Scientist: The target is the CRISPR-associated protein Cas2 from Rhizobiaceae: MPPFILTFELVKKESAPLYRPLFRDLMRHGAHKYQLSCWLVNVANTAAEVHDYYQRFLLENDRLMVSELTHNHKHERYHKDTDSWIEANPPFR

The starting binder is an antibody Fv: VH: QVQLQQPGAELVKPGASVKLSCKASGYTFTDSAIHWVKQRPGRGLEWIGRINPEDGITAYNEKFKSKATLTVDKPSSTAYMALSSLTSADSAVYYCARQNSGRKDNFLYWGQGTTLTVSS VL: QAVVTQESALTTSPGETVTLTCRSSTGAVAVGYFANWVQEKPDHLFTGLIGGTNNRMPGVPARFSGSLIGDKAALTITGGQTEDEAIYFCALQGLQDAVFGGGTKLTVL

Predicted complex (target, then binder):
């Protein structure tokens, strides 16, 4: 399964109750928060499917980008949880 | 016009395997997931799984993980479902359905179904 | 795993409004699903009506509408017609999976 990067810019604070379903659903799918408003999720979908699914949790003016994480990526000095997550959910290509 | 063509019927013996086909036309085959669904009288519809034709990656209903195998052939725009170790419980109509790739909509475009009969 | 529940049968009359519902055993449908509604007519003729919970497929008559009512998805037929006699399936589409209801047989008398 390919991992995907989800990045969003929310017009309200992440702590706003209206976003609680978003974060609950990300956690239900085993997603990993690696930065503020930046998540990794490993699912058997296309980027478009992941985008169309998660945009339903967002306000009209919220922004969302979904991209596949490939072997051609670099991350540095993140928490050990991020490294472990990527090891358990490696890029498909 | 989107079309999913399935054979009308298959007859097989218990213990055998079968490979059901679903030929897609009228859209770019690799842009949409293909779902497979089982229908038995009085039991409604059961989702078997889906396949992404671009990379062949699948998701299965846990009930069907040991029964069904989903594959695609890109050159022929055809999805396949192989069913193994057939029993009378596998006698059903099997549909393929294309998931529309719209940003906010997930419409399903259905094939006409294949009636599988498992009989001695 | 979610179990999707629909009314087994409903009866209506021409010109009347009828609402079919679709409930998930895991909680509110809006949490993690969008609803698809599919009509089955004789000889396994499947026609998609509603996707994304409330979006009518092209060519579907305006009398069909999809919505959320509380924790359920709903298909409403406003001013039902005799040709609407069919079985209606709800499919709850999650991110990676879908779960179907048992179908509602709608009779129009």
């Amino acid at each position: 399964m390919p991992p995907f990067i989800l990045t969003f810019e929310l017009v309200k604070k992440e702590s706003a109750p209206l976003y609680r379903p978003l974060f609950r659903d990300l956690m239900r799918h085993g997603a990993h928060k690696y930065q503020l408003s930046c998540w990794l999720v490993n699912v058997a979908n296309t980027a478009a499917e992941v985008h169309d699914y998660y945009q339903r949790f967002l306000l009209e003016n919220d922004r969302l980008m979904v991209s596949e994480l490939t072997h051609n990526h670099k991350h540095e000095r993140y928490h050990k949880d991020t490294d472990s997550w990527i090891e358990a959910n490696p890029p498909f290509r | 016009q989107v079309q999913l063509q399935q054979p009308g019927a298959e007859l097989v013996k218990p213990g055998a395997s079968v490979k059901l086909s679903c030929k897609a036309s009228g859209y770019t085959f690799t842009d949409s997931a293909i779902h497979w669904v089982k229908q038995r009288p009085g039991r409604g519809l059961e989702w078997i799984g889906r396949i992404n034709p671009e990379d062949g990656i699948t998701a299965y209903n846990e009930k069907f993980k040991s029964k069904a195998t989903l594959t695609v052939d890109k050159p022929s725009s055809t999805a396949y479902m192989a069913l193994s170790s057939l029993t009378s419980a596998d006698s059903a109509v099997y549909y393929c359905a294309r998931q529309n790739s719209g940003r906010k909509d997930n419409f399903l475009y259905w094939g006409q179904g294949t009636t599988l009969t498992v009989s001695s | 795993q979610a179990v999707v529940t629909q009314e087994s049968a409903l009866t209506t009359s021409p010109g009347e409004t009828v609402t079919l519902t679709c409930r998930s055993s895991t909680g509110a449908v809006a949490v993690g699903y969008f609803a698809n509604w599919v009509q089955e007519k004789p000889d396994h003729l499947f026609t998609g009506l509603i996707g994304g919970t409330n979006n009518r497929m092209p060519g579907v008559p305006a009398r069909f509408s999809g919505s959320l009512i509380g924790d359920k998805a709903a298909l409403t037929i406003t001013g039902g017609q005799t040709e609407d006699e069919a079985i209606y399936f709800c499919a709850l589409q999650g991110l990676q999976d879908a779960v179907f209801g048992g179908g509602t047989k709608l009779t129009v008398l």

Where do they meet?

Colleague: At the target's Val43 to Thr46 loop and nearby helical residues, including His29, Glu49, Tyr53 and Arg56. Binder residues take H: or L: for the heavy or light chain, numbered sequentially, and target residues have no prefix. Every structure and change in binding here is computed, not measured.

Scientist: With the starting design as the parent, what do H:Arg50Gly and H:Asp55Asn do in CDR-H2?

Colleague: Predicted binding is far weaker. In the parent, H:Arg50 hydrogen-bonds to the Ala44 backbone and forms a salt bridge with Glu49, while H:Asp55 pairs with Arg93. The variant has no reliable placement, possibly because both charges are gone.

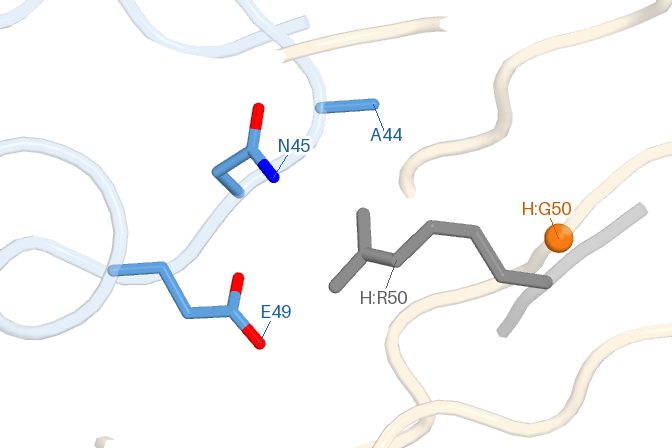
H:Arg50Gly beside Ala44, Asn45 and Glu49, with the old side chain gray, the new one orange and target residues blue. Dashes in these pictures mark polar contacts in a single prediction; some don't hold up in repeat predictions, and the text doesn't count them.

Scientist: What about H:Asn52Tyr with L:Gln96Phe?

Colleague: That variant ranks far lower. H:Asn52 rests against Thr46, and L:Gln96 in CDR-L3 touches Val43 and hydrogen-bonds to the Ala44 backbone. The new arrangement is uncertain, but phenylalanine's side chain cannot make that bond, and either ring might crowd the loop.

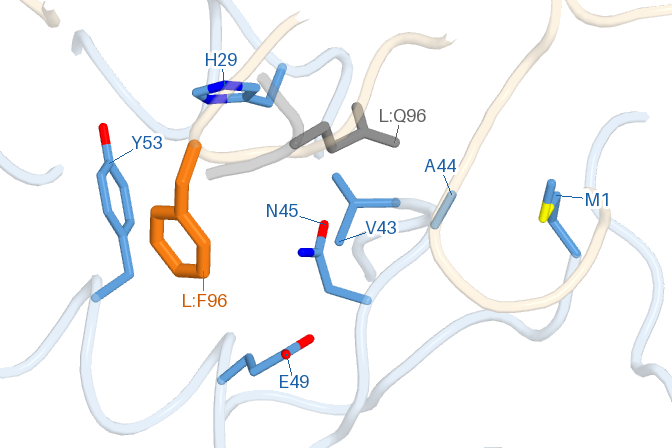
L:Gln96Phe with target residues including Val43, Ala44 and Asn45.

Scientist: And H:Asn52Arg with L:Tyr33Trp?

Colleague: Predicted binding is essentially unchanged, so the parent stays. H:Arg52 keeps the Thr46 contact, lies against Asn45 and bonds to its backbone, while H:Gln99 gains a hydrogen bond to Glu49. In CDR-L1, however, L:Trp33 loses the tyrosine's backbone hydrogen bond to Arg56. The gains and the loss may cancel.

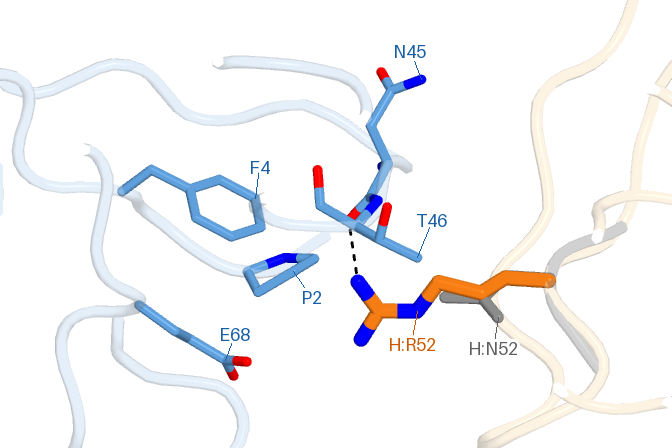
H:Asn52Arg near Asn45 and Thr46.

Scientist: What does L:Leu95Ser do alone?

Colleague: The calculation strongly disfavors it. This CDR-L3 leucine nestles among His29, Val43, Asn45, Val50, Tyr53 and Tyr54, and its backbone bonds to Asn45. Small, polar serine probably leaves that largely hydrophobic pocket unfilled, and no dependable complex emerges.

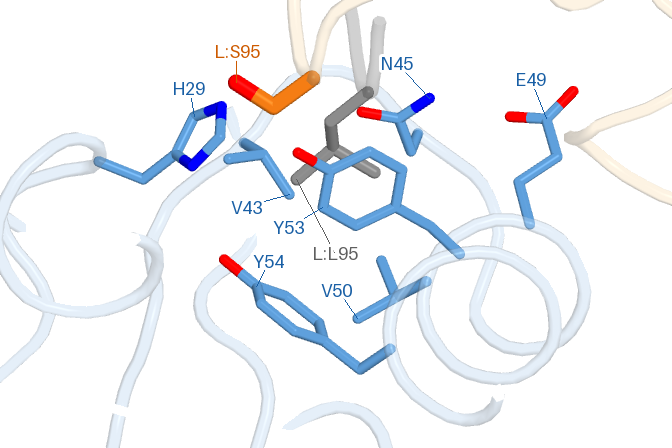
L:Leu95Ser laid onto the parent's pose, among His29, Val43, Tyr53 and Tyr54.

Scientist: Suppose L:Leu95Ser comes with H:Arg50Phe and H:Asn52Leu?

Colleague: The variant is predicted to bind far more weakly. Besides giving up the pocket leucine, it puts nonpolar side chains where H:Arg50 meets Ala44 and Glu49 and H:Asn52 meets Thr46. Its geometry is unresolved, and the added hydrophobicity offers no apparent rescue.

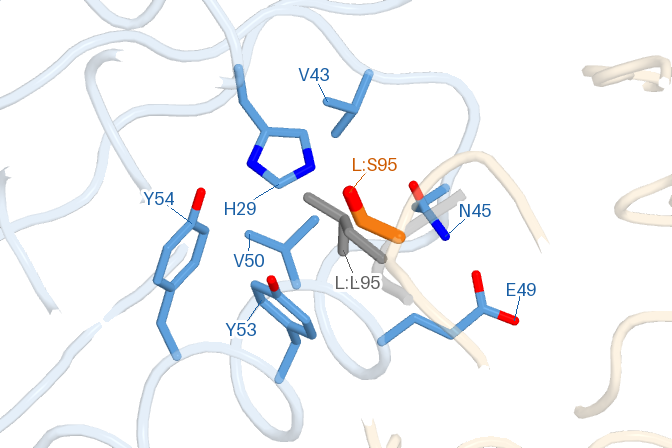
L:Leu95Ser from this variant, overlaid on the parent's pose near Val43, Val50 and Tyr53.

Scientist: What about the neighboring swap, L:Gly94Pro?

Colleague: The modelled interface deteriorates sharply. L:Gly94 only grazes Tyr53, yet with proline the antibody cannot be placed reliably. Proline restricts the backbone, so it may distort the loop that presents L:Leu95 and L:Gln96.

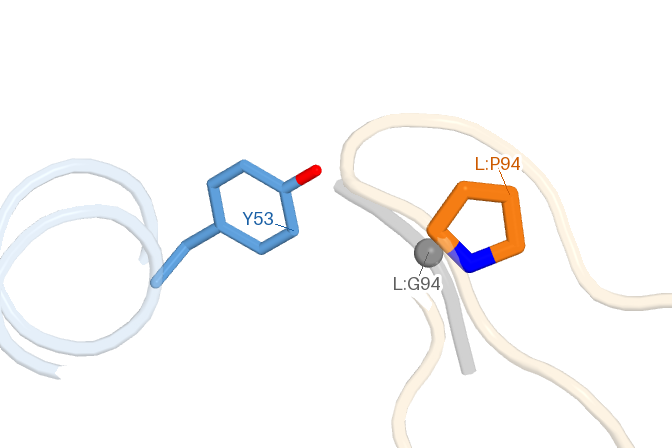
L:Gly94Pro beside Tyr53.

Scientist: How does H:Ser101Arg fare in CDR-H3?

Colleague: It ranks higher and becomes the parent. The serine only brushes Asp52, whereas arginine lies against Ala48. Its longer reach probably helps, and positive charge may suit the neighborhood of Glu49 and Asp52, although no new salt bridge appears.

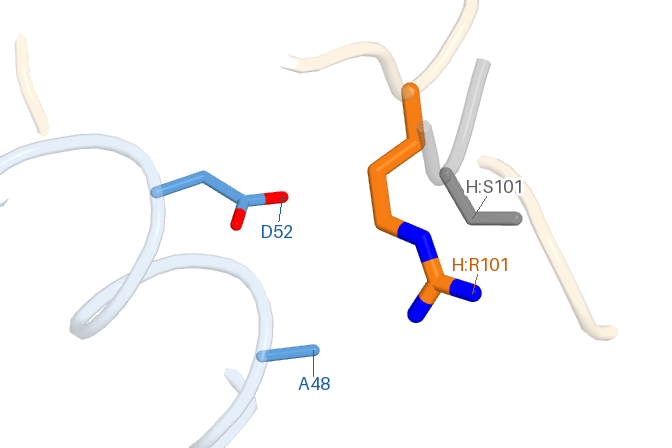
H:Ser101Arg with Ala48 and Asp52.

Scientist: What happens with H:Arg50Asn, L:Ala30Glu and L:Phe34Trp?

Colleague: Predicted binding is much weaker. In the parent, H:Arg50 reaches Ala44 and Glu49, the L:Ala30 backbone bonds to Arg56, and L:Phe34 leans on that same arginine. Asparagine may be too short to replace H:Arg50, but without a trustworthy structure or separate swaps, the cause stays open.

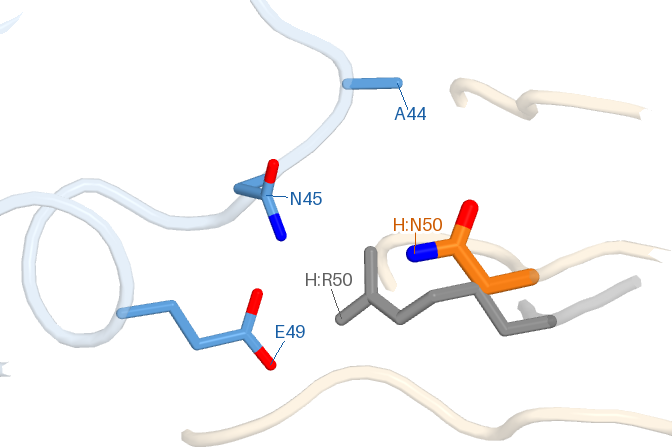
H:Arg50Asn near Ala44, Asn45 and Glu49.

Scientist: And L:Ala30Lys, L:Gly94Ala and L:Leu95Ile?

Colleague: These are heavily disfavored by the calculation. The new contacts are unclear. Isoleucine branches closer to the backbone than leucine and may fit the pocket poorly, alanine may strain the loop, and lysine brings positive charge near Arg56.

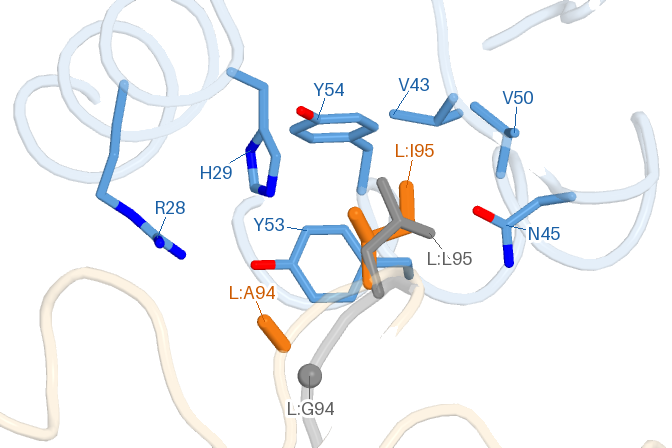
L:Leu95Ile and L:Gly94Ala with His29, Val43 and Tyr53.

Scientist: What of H:Arg103Tyr, L:Gly32Ala and L:Leu95Tyr?

Colleague: The combination ranks much lower. In the parent, H:Arg103 in CDR-H3 touches and hydrogen-bonds to Gln55, and the L:Gly32 backbone bonds to Tyr53. The variant finds no convincing position. Tyrosine may overfill the leucine's pocket, though either other swap could contribute.

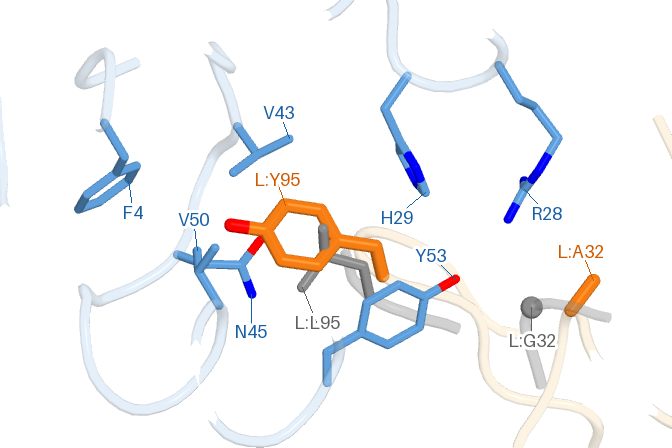
L:Leu95Tyr and L:Gly32Ala superimposed on the parent's pose, near His29, Val43 and Tyr53.

Scientist: How about H:Ala33Arg with L:Phe34Gln?

Colleague: The modelled interface improves, and both swaps carry forward. In CDR-H1, H:Ala33 hardly reaches Glu49, but arginine forms a salt bridge with it, while H:Arg50 loses its own. L:Gln34 keeps the packing against Arg56 and adds a hydrogen bond that phenylalanine cannot offer. Nearby, L:Val31 gains contact with Phe57, and L:Tyr33 loses its backbone bond to Arg56. Either new polar pairing could explain the gain.

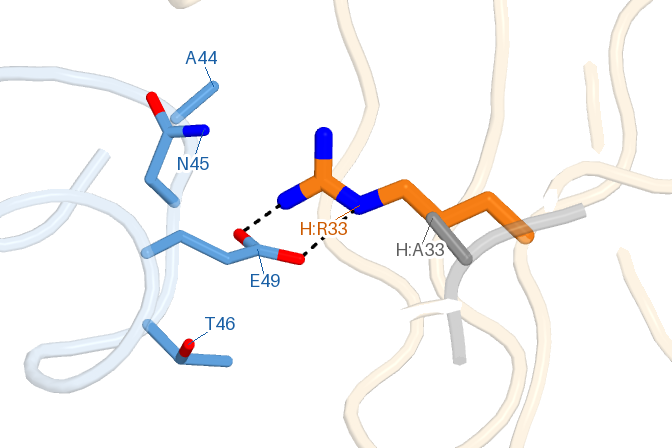
H:Ala33Arg with Ala44, Asn45, Thr46 and Glu49.

Scientist: What do H:Asp55Ser, L:Gly94Ala and L:Leu95Phe do to that parent?

Colleague: They make predicted binding far weaker. Serine cannot keep the aspartate's salt bridge with Arg93, and a rigid phenyl ring may not fit where leucine sits, especially with the adjacent glycine changed. The complex is too uncertain to confirm either idea.

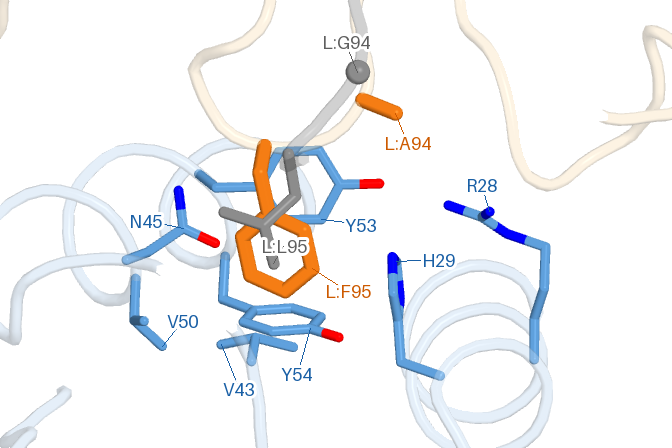
L:Leu95Phe and L:Gly94Ala near His29, Val43, Asn45 and Tyr53.

Scientist: And H:Asp55Glu, H:Arg103Lys and L:Asp97His?

Colleague: This variant is predicted to bind more tightly and becomes the parent. H:Glu55 trades the Arg93 salt bridge for packing against Thr46. H:Lys103 only skims Asp52, where the arginine rests against it, and position 97 in CDR-L3 has no lasting target contact before or after. Around them, H:Asn52 gains a hydrogen bond to Glu49, H:Arg33 settles against Glu49, and H:Ile57 leaves Pro2 and Phe92 for Asn45. The benefit may come from this rearrangement, since the swapped residues' own contacts do not explain it.

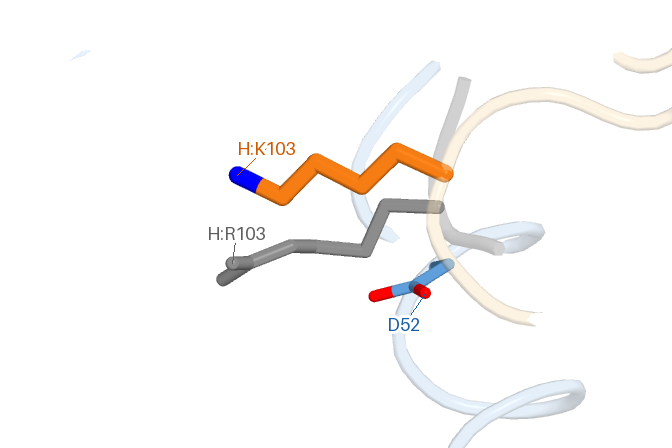
H:Arg103Lys beside Asp52.

Scientist: What about H:Arg33Ala with H:Gln99Glu?

Colleague: The pair ranks far lower. Alanine gives up the salt bridge and packing with Glu49. H:Gln99 in CDR-H3 has no stable target contact, but glutamate there puts a negative charge close to Glu49. The antibody shifts, and L:Gln34 loses its hydrogen bond to Arg56. Lost attraction and added repulsion plausibly act together.

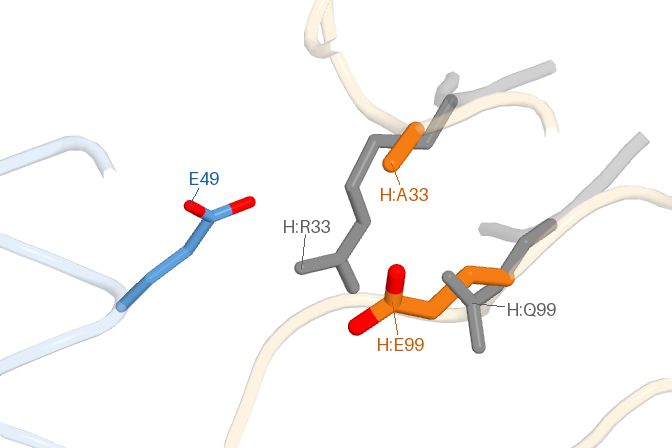
H:Arg33Ala and H:Gln99Glu around Glu49.

Scientist: And H:Arg33Ala with L:Gln34Phe?

Colleague: Restoring those starting residues is strongly disfavored by the calculation. Alanine scarcely meets Glu49, and phenylalanine touches Arg56 without a hydrogen bond. L:Val31 loses Phe57, and L:Gly32 loses its backbone bond to Arg56. Salt bridges form from H:Arg50 to Glu49 and from H:Glu55 to Arg93, and H:Asn52 regains Thr46, but apparently these do not compensate.

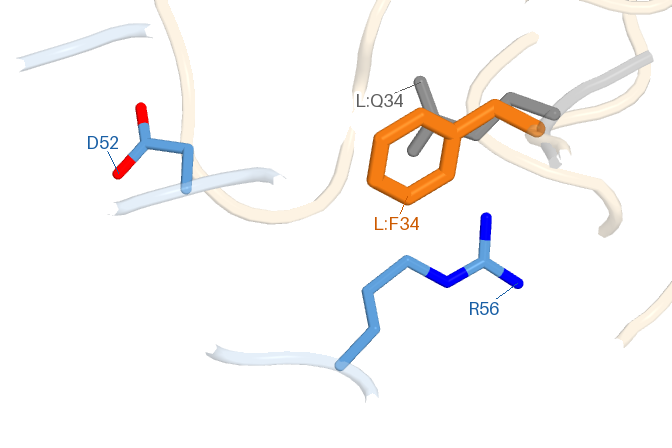
L:Gln34Phe with Asp52 and Arg56.

Scientist: What do H:Arg50Pro and H:Gly102Asp do?

Colleague: The modelled interface deteriorates greatly, leaving no credible placement. Proline cannot supply the arginine's hydrogen bond to Ala44 and may disturb the backbone. H:Gly102 makes no persistent target contact, but aspartate could alter CDR-H3 or bring negative charge toward an acidic surface.

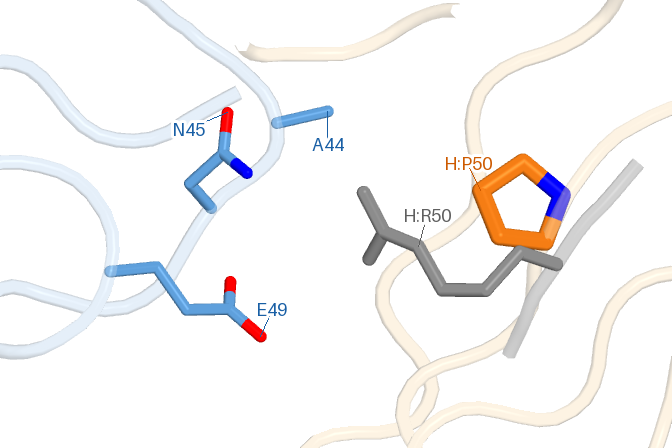
H:Arg50Pro near Ala44, Asn45 and Glu49.

Scientist: Which design ranks highest overall?

Colleague: The one carrying H:Ala33Arg, H:Asp55Glu, H:Ser101Arg, H:Arg103Lys, L:Phe34Gln and L:Asp97His. Its interface is confidently modelled, and its predicted binding is far stronger than the starting design's. Its sequence is: VH: QVQLQQPGAELVKPGASVKLSCKASGYTFTDSRIHWVKQRPGRGLEWIGRINPEEGITAYNEKFKSKATLTVDKPSSTAYMALSSLTSADSAVYYCARQNRGKKDNFLYWGQGTTLTVSS VL: QAVVTQESALTTSPGETVTLTCRSSTGAVAVGYQANWVQEKPDHLFTGLIGGTNNRMPGVPARFSGSLIGDKAALTITGGQTEDEAIYFCALQGLQHAVFGGGTKLTVL

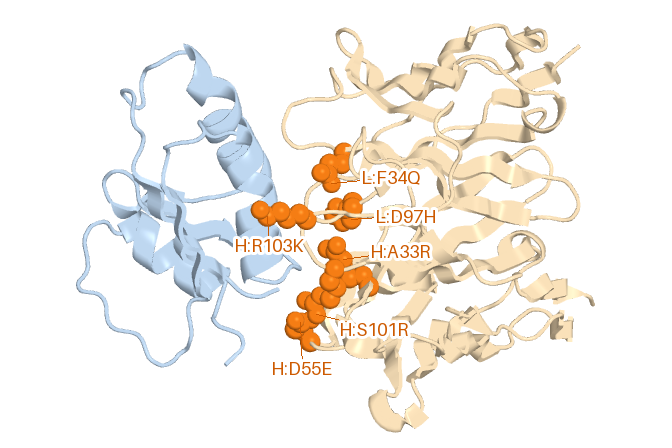
The whole final complex, with the target pale blue, the binder pale orange and side chains that differ from the start as orange spheres.

Scientist: So what does this target want from a binder?

Colleague: The predictions favor a medium-sized aliphatic side chain, L:Leu95, in the pocket lined by His29, Val43, Tyr53 and Tyr54, with flexible L:Gly94 beside it. They favor hydrogen-bond donors for the Ala44 backbone, supplied by H:Arg50 and L:Gln96, while H:Glu55 and H:Ile57 lie along the same loop. Glu49 suits positive and polar partners, H:Arg33 and H:Asn52, and long H:Arg101 is preferred to serine nearby. Arg56 takes hydrogen bonds from L:Gln34 and the L:Gly32 backbone, with nonpolar L:Val31 against it and Phe57. The support for H:Arg33 and L:Gln34 is as a pair.

The clearest swaps to avoid are L:Leu95Ser and L:Gly94Pro, each strongly disfavored alone. Other replacements for that leucine, loss of H:Arg50 and negative charge beside Glu49 also rank far lower, though they appear only in combination with other swaps.